# Nanobody replacements at the surface of a Dabb family protein

The target was a Dabb family protein from Actinomycetes, possibly one domain of a longer chain, and the binder was a 116-residue nanobody.

Target sequence: MFRHVVMFKLVETTTAVQKEALLAGLSRLPGQINQIRSFSVGLDARLAEGNFDVVVMVDFDTADDYVDYAAHPAHREFVTNCVLPVLATRSAVQYAFDR

Starting nanobody: EVQLVESGGGLVQAGGSLGLSCSASGLTFSTYFMGWYRQAPGKQREFVARISPGGNAIYADTVKGRFTISRDNAKNTVYLQMNSLKPEDTAVYYCSSIKDLPVQYWGQGTLVTVSS

Predicted complex (target, then binder):
């Protein structure tokens, strides 16, 4: 198995409509990209200063499946339309693990 | 090969102005989101501004109203006009380009020093 974990920090001027569009775009990705084996989204609980705002965890069979996911047209459209208009900072980690 | 080259950094007095530019090569510039980040000594790199292919700009709250990002697609160049500079704006400023995440390209940076 291969896991991709990404966190977004949104610009402070992000509207509720833009946040809803981001979450809706995230929820559509599993239905659009067949390499996704597991998909999870979390919103920060705001229990500490300086936290990121959104976490996404995506599991794949292999690292090559992640590469296909990242290059997928649906992923590109999601990034262009929902992420880049509101993104301040992105951080990610990826690793192999036992199934 | 994608190359981003910043210029325009230097020493400026507090309250002053400075313009940065970033020339891009090895990419189809008009399709990229272009941006500026900065890193002060001992701190994490932080977002400053980003401009979409269509010219829509977003800013970090700390620079909104003082900094303006713009682009010239004919010259493959993105600009950052910095006004009302403060000592807290002292940092290395990095040009950035994104078309499809996770791929993000970076320049080498240009130093801006704001003295009191």
């Amino acid at each position: 198995m291969f896991r991709h974990v990404v966190m977004f920090k949104l610009v402070e001027t992000t509207t509720a409509v833009q946040k809803e569009a981001l979450l809706a775009g995230l929820s559509r990705l599993p239905g659009q990209i067949n390499q996704i084996r597991s998909f999870s989204v979390g919103l920060d609980a705001r229990l500490a200063e300086g936290n990121f705002d959104v976490v996404v965890m995506v599991d794949f069979d292999t690292a090559d499946d992640y590469v296909d996911y990242a290059a997928h047209p649906a992923h590109r459209e999601f990034v262009t339309n929902c992420v880049l208009p509101v993104l301040a900072t992105r951080s990610a980690v990826q690793y192999a693990f036992d199934r | 090969e994608v190359q981003l080259v910043e210029s325009g950094g230097g020493l400026v007095q507090a309250g002053g102005s400075l313009g940065l530019s970033c020339s891009a090569s090895g990419l189809t510039f008009s399709t990229y989101f272009m941006g500026w980040y900065r890193q002060a000594p001992g701190k994490q790199r932080e977002f400053v501004a980003r401009i979409s292919p269509g010219g829509n700009a977003i800013y970090a709250d700390t620079v909104k109203g003082r900094f303006t990002i713009s682009r010239d697609n004919a010259k493959n160049t993105v600009y950052l006009q910095m006004n009302s500079l403060k000592p807290e704006d002292t940092a290395v400023y990095y040009c950035s380009s994104i078309k499809d995440l996770p791929v993000q390209y970076w320049g080498q940076g240009t130093l801006v020093t704001v003295s009191s």

The target's site combined a helical face, including R76, V79 and T80, with the L84–L87 loop, strand residues such as A88 and R90, and a second loop running from V11 to T13. Residues were numbered sequentially along each chain, without an antibody numbering scheme. All structures were computed, so every effect on binding described here was a prediction rather than a measurement.

At the start, the nanobody's F33, I98 and L101 gathered around target L84. Its R50 and framework Y37 hydrogen-bonded to the target backbone, while framework F47 rested against target V11 and A88. Each mutant was made from the best design so far and compared with it.

## CDR3 and its neighbouring loops

The first mutant was P102F, replacing a CDR3 proline that only grazed the target's Y66 and R90. It ranked far worse than the start. The model could not place it reliably on the target, leaving no contacts to explain the result.

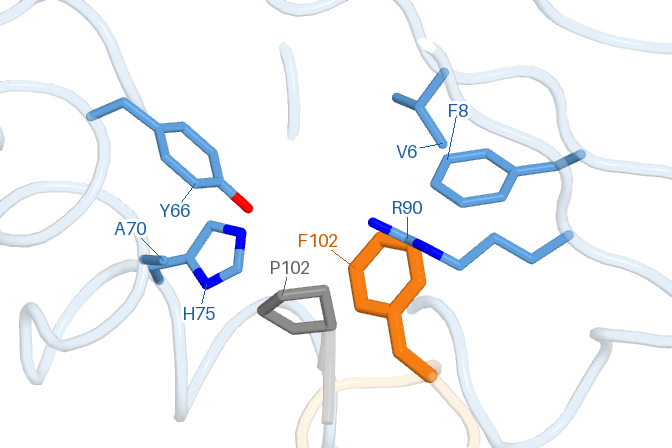
P102F laid onto the earlier design's pose, with the old side chain gray, the new one orange and target residues, including F8, Y66 and R90, blue. Only one of the repeated predictions is pictured each time, with dashes for its possible hydrogen bonds; a bond that most other predictions lack is treated as absent in the text.

F33M/L101M put methionine at two hydrophobic positions. In CDR1, F33 had rested on target T80 and L84, and in CDR3, L101 had touched target V79, L84 and R90. The mutant scored far below the start, and its placement was uncertain. Flexible methionines may have fitted around L84 less well, though their effects could not be separated.

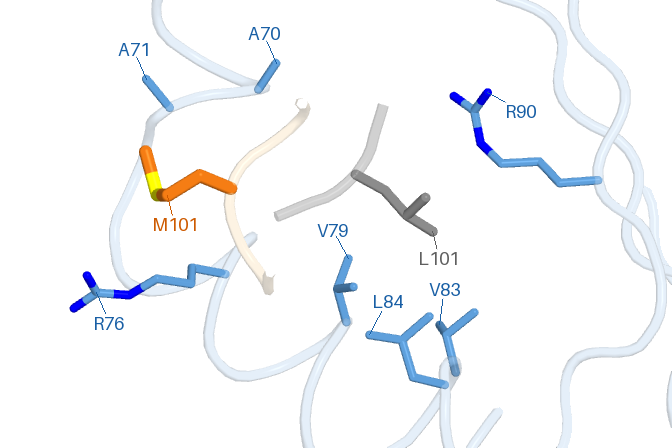
L101M laid onto the earlier design's pose, near target V79, L84 and R90.

P102Y exchanged the proline, with its faint contacts to target Y66 and R90, for tyrosine. By the model, this mutant was far less likely to bind. No dependable complex emerged, so neither aromatic ring had worked as a lone replacement in the starting loop.

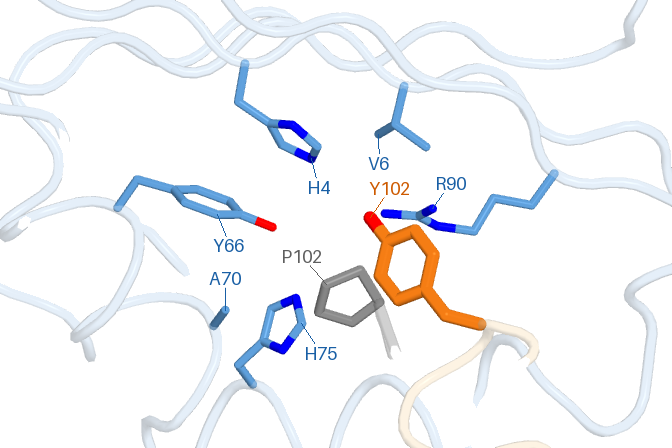
P102Y laid onto the earlier design's pose, near target Y66, H75 and R90.

R50L/Y59R changed CDR2, where R50 hydrogen-bonded to the backbone of target L84 and L87 and Y59 brushed target V11. It ranked far worse. The binding geometry was unresolved. A leucine side chain cannot donate hydrogen bonds, which made their loss a plausible cause, but Y59R could also have contributed.

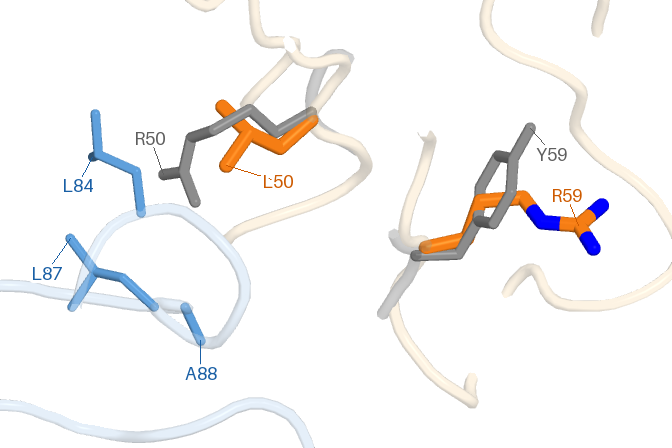
R50L/Y59R laid onto the earlier design's pose, with target L84, L87 and A88.

K99N/P102F paired the phenylalanine with a replacement of CDR3's K99, which had lightly touched target T80 and L84; P102 had only skimmed target Y66 and R90. The modelled interface improved greatly, and this became the best design so far, with both replacements carried forward.

F102 now lay against the target's F8, V79, V83, L84 and R90, a largely hydrophobic patch well suited to an aromatic ring. Binder L101 left target V79, L84 and R90 for R76, and binder D100 gained contact with V79 and formed a salt bridge with R76. N99 itself only brushed target V79 and L84. Since P102F alone had fared badly, asparagine probably allowed a loop shape that seated the ring. K99N was not tested alone.

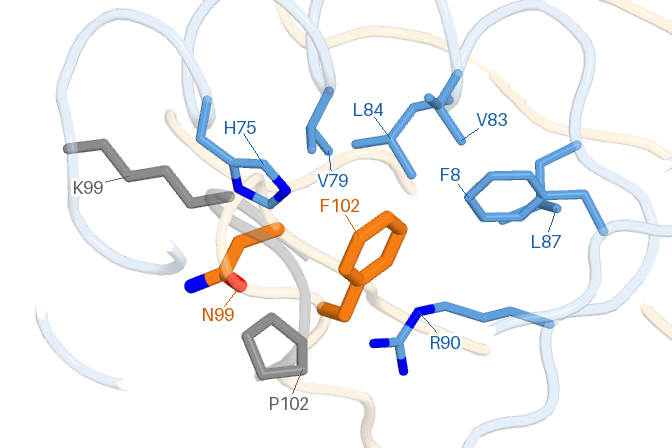
K99N/P102F with target F8, V79, V83, L84 and R90.

## The L84–L87 loop and the adjoining helix

R50F/D100M/L101D replaced the arginine that bonded to the target's L84 and L87 backbone, the aspartate that touched target V79 and paired with R76, and the leucine beside R76. It was expected to be a far weaker binder than the best design so far. No trustworthy pose was found. Two sets of polar interactions had been removed together, and an aspartate one position along apparently did not compensate.

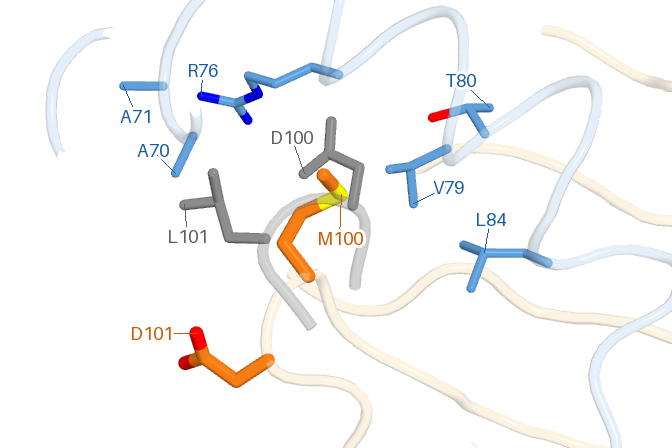
D100M/L101D near target R76, V79 and T80.

I58R altered a CDR2 isoleucine that lay against target V11, P85 and V86. The mutant scored far below the best design so far. R58 made only glancing contact with target Q18 and P85, and binder F102 lost its contact with target F8. A long, charged side chain probably suited this nonpolar spot poorly, and the disturbance seemed to reach CDR3.

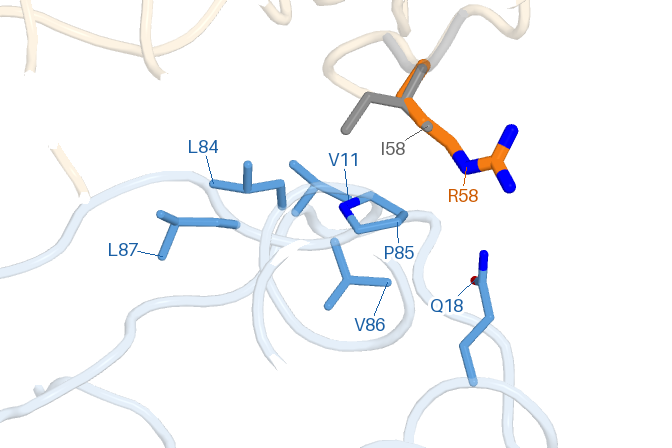
I58R near target V11, Q18, P85 and V86.

In F33Q/Y59D, the outgoing F33 had covered target T80, L84 and P85, while Y59 had only a slight contact with target T13. This mutant ranked far worse. The model did not settle on a complex. Glutamine may have been a poor cover for leucine and proline, or the aspartate may have added unwelcome charge near target E12.

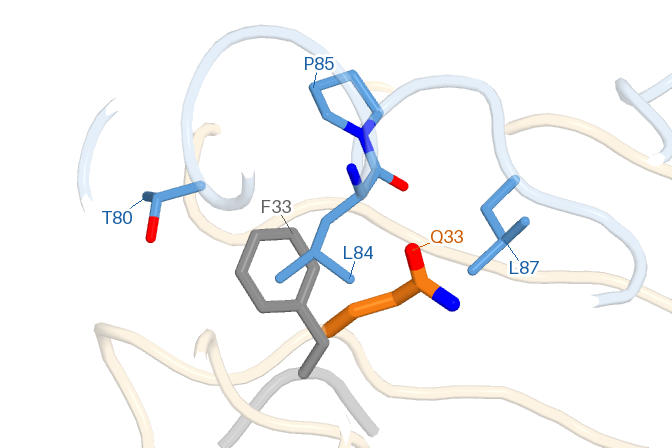
F33Q beside target T80, L84 and P85.

F33Y/D100V/F102Y added hydroxyls to the rings on target T80, L84 and P85 and on the patch around target F8, and replaced the salt-bridge partner of target R76. The model made it far less likely to bind and gave no reliable placement. Burying a hydroxyl without a partner is costly, but the lost charge pair was an equally reasonable explanation.

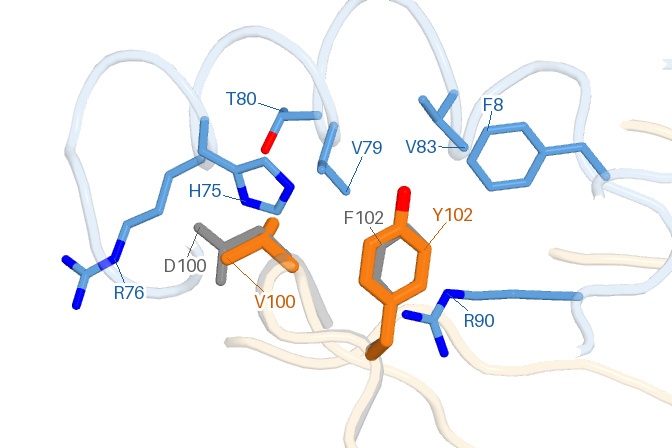
D100V/F102Y with target F8, R76, V79 and V83.

## CDR3 along the helical face

D100Y changed only the aspartate, which touched target R76 and V79 and formed the salt bridge with R76. The modelled interface deteriorated sharply. Y100 still touched both residues, but could not supply the negative charge. Binder L101 moved from target R76 to A70, and binder F102 gained contact with target L87. These contacts evidently did not make up for the change, suggesting that the charge pair mattered more than added bulk.

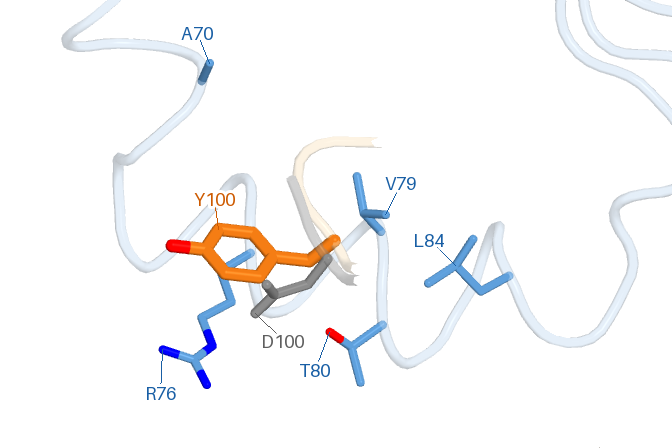
D100Y near target A70, R76 and V79.

I98Y enlarged a CDR3 residue that leaned on target L84. It ranked far worse. Y98 reached both L84 and L87 on the target, while binder D100 lost contact with target V79. The ring may have crowded the loop, though the contacts did not clearly account for so large a drop.

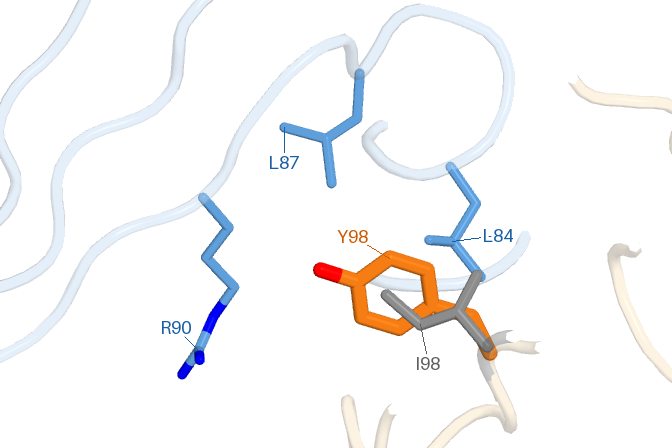
I98Y with target L84, L87 and R90.

F33L/L101F/F102M reshuffled hydrophobic side chains: F33 on target T80, L84 and P85, L101 on target R76, and F102 on the patch around target F8. The result was expected to be a far weaker binder. Its orientation on the target remained uncertain. Hydrophobicity alone seemed insufficient, with shape probably mattering at one or more of these positions.

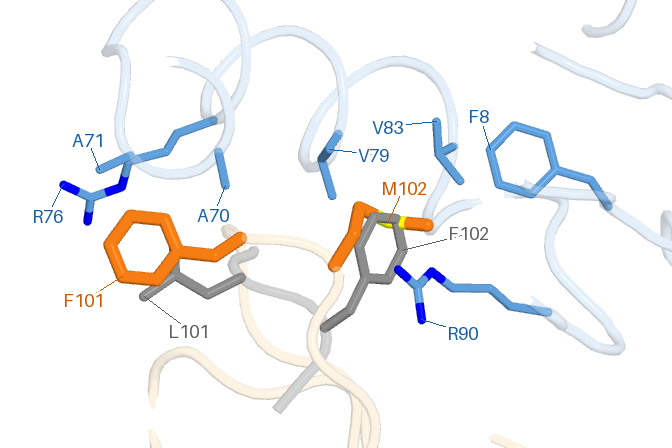
L101F/F102M near target F8, R76, V79 and V83.

## The contacts around P85 and R76

I58V removed a single methyl group from the side chain resting on target V11, P85 and V86. This mutant scored above the best design so far and took its place, adding V58 to N99 and F102. Valine kept the contact with V11 but gave up P85 and V86. Taken with I58R, this suggested a preference for a compact nonpolar residue, although the contacts alone did not explain the gain.

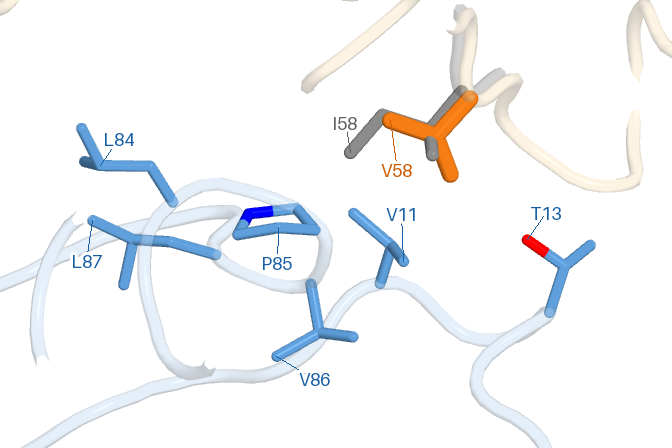
I58V near target V11, P85 and V86.

F33W/D100R enlarged the ring over target T80, L84 and P85 and reversed the charge of the residue paired with target R76. It ranked far worse. No credible complex was obtained. Repulsion between binder R100 and target R76 was a likely cause, consistent with D100Y, and the tryptophan's own effect could not be read from this pair.

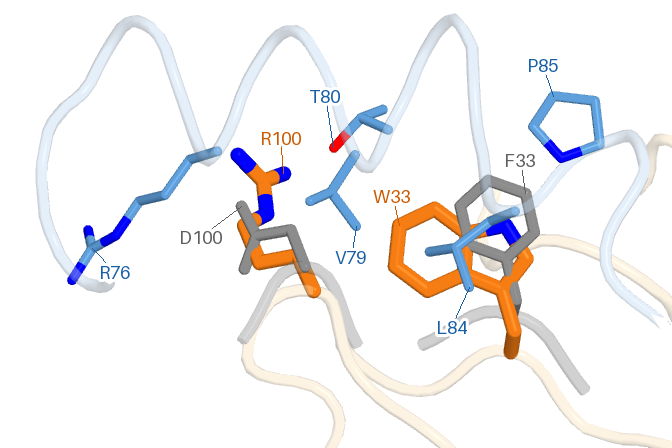
F33W/D100R with target R76, T80, L84 and P85.

F33L/F102G shrank the residue on target T80, L84 and P85 and removed the side chain that met target F8, V79, V83, L84 and R90. By the model, binding became far less likely. The nanobody had no well-defined position. Glycine would have left the hydrophobic patch uncovered and loosened CDR3, though F33L may have shared the cost.

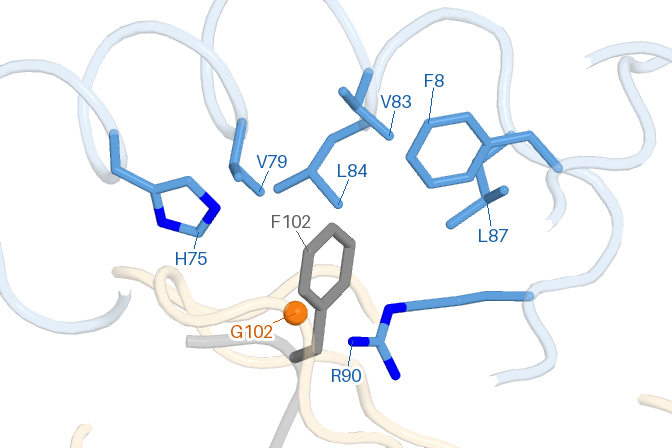
F102G beside target F8, V79, V83 and L84.

L101F, on its own, replaced the leucine lying against target R76. It ranked worse, though less severely than the other losing mutants. F101 kept R76 and also reached target A70 and A71. The wider contact brought no predicted benefit, and the reason for the decline was unclear.

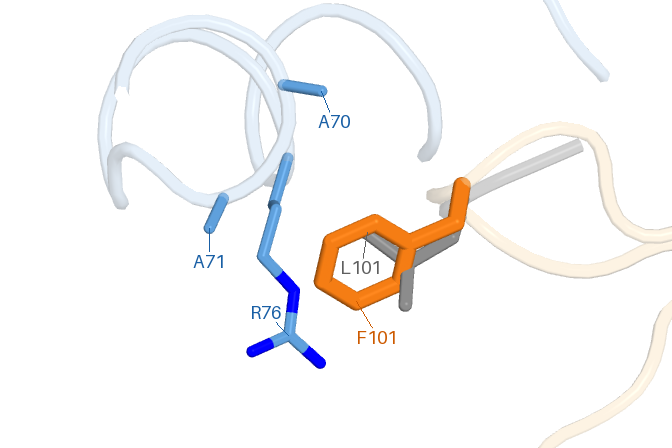
L101F with target A70, A71 and R76.

F33N/D100M/L101V replaced the ring over target T80, L84 and P85, together with the aspartate and leucine that met target R76. It scored far below the best design so far. The model could not dock it convincingly. Like every other replacement of D100, this one removed the negative charge, but the smaller residues at 33 and 101 were also possible causes.

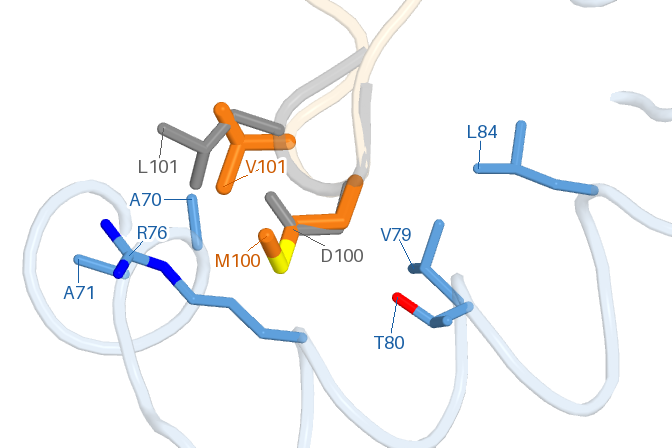
D100M/L101V near target R76, V79 and T80.

F33W/N56S/Q104E combined a larger ring over target T80, L84 and P85 with replacements of N56 in CDR2 and Q104 in CDR3, neither of which touched the target consistently. It was expected to be a stronger binder, and all three replacements were kept. W33 rested on target L84 and P85 but no longer on T80, while S56 and E104 still made no lasting contact. Tryptophan's broad face plausibly suited the leucine and proline, although indirect effects of the other two could not be excluded. Its acceptability here also pointed to D100R as the problem in F33W/D100R.

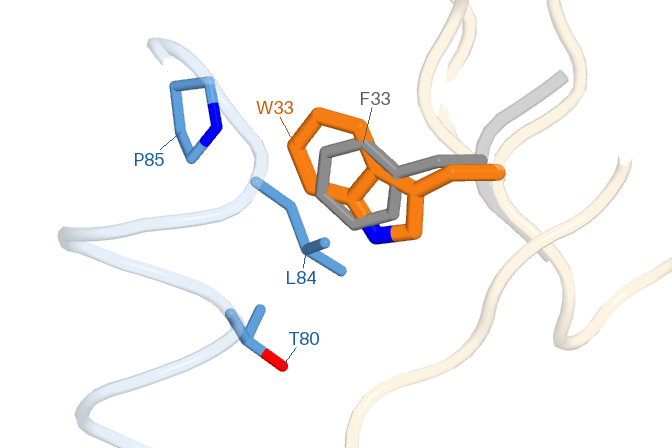
F33W beside target T80, L84 and P85.

## What this target wants from a binder

The best design overall carried F33W/N56S/I58V/K99N/P102F/Q104E. It ranked far better than the start, and its interface was predicted with confidence.

Final nanobody: EVQLVESGGGLVQAGGSLGLSCSASGLTFSTYWMGWYRQAPGKQREFVARISPGGSAVYADTVKGRFTISRDNAKNTVYLQMNSLKPEDTAVYYCSSINDLFVEYWGQGTLVTVSS

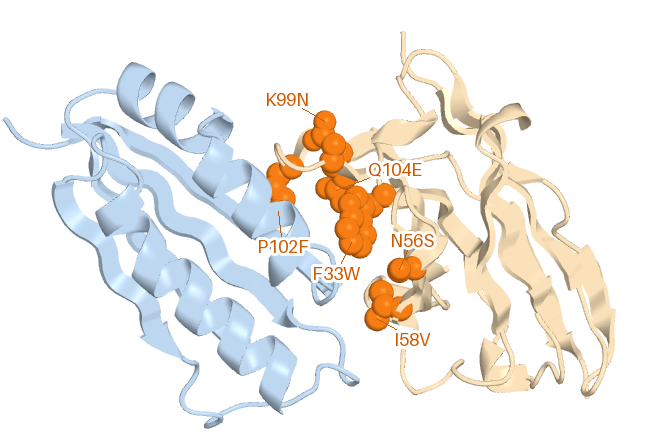
The whole final complex, with the target pale blue, the binder pale orange and side chains that differ from the start shown as orange spheres.

The predictions favored a phenylalanine at binder position 102, set against the target's F8, V79, V83, L84 and R90, but only with asparagine at 99 among the combinations tried. Beside it, they favored D100 as a charged partner for target R76, and leucine over phenylalanine at 101. Around target L84, the preferred designs had a large aromatic residue at 33 and isoleucine at 98. Position 58 did best with a small nonpolar valine.

Polar contacts to the target backbone completed the modelled interface: binder R50 bonded to L84 and L87, and binder Y37 to A88, while the backbone of binder Y59 bonded to target T13. Binder F47 covered target V11 and A88. R50 was only replaced alongside other residues, and Y37 and F47 were never varied, so their individual importance remained an inference. Binder D61 stayed near the like-charged target E12, a possible liability that went untested.

The predictions argued against removing or reversing the charge at 100, putting arginine at 58 or tyrosine at 98, and introducing an aromatic ring at 102 with K99 still in place. Smaller or more polar residues at 33 appeared only in poorly ranked combinations. Overall, the models favored closely fitted hydrophobic side chains around target L84, flanked by a salt bridge and backbone hydrogen bonds, over simply reaching more of the target's surface.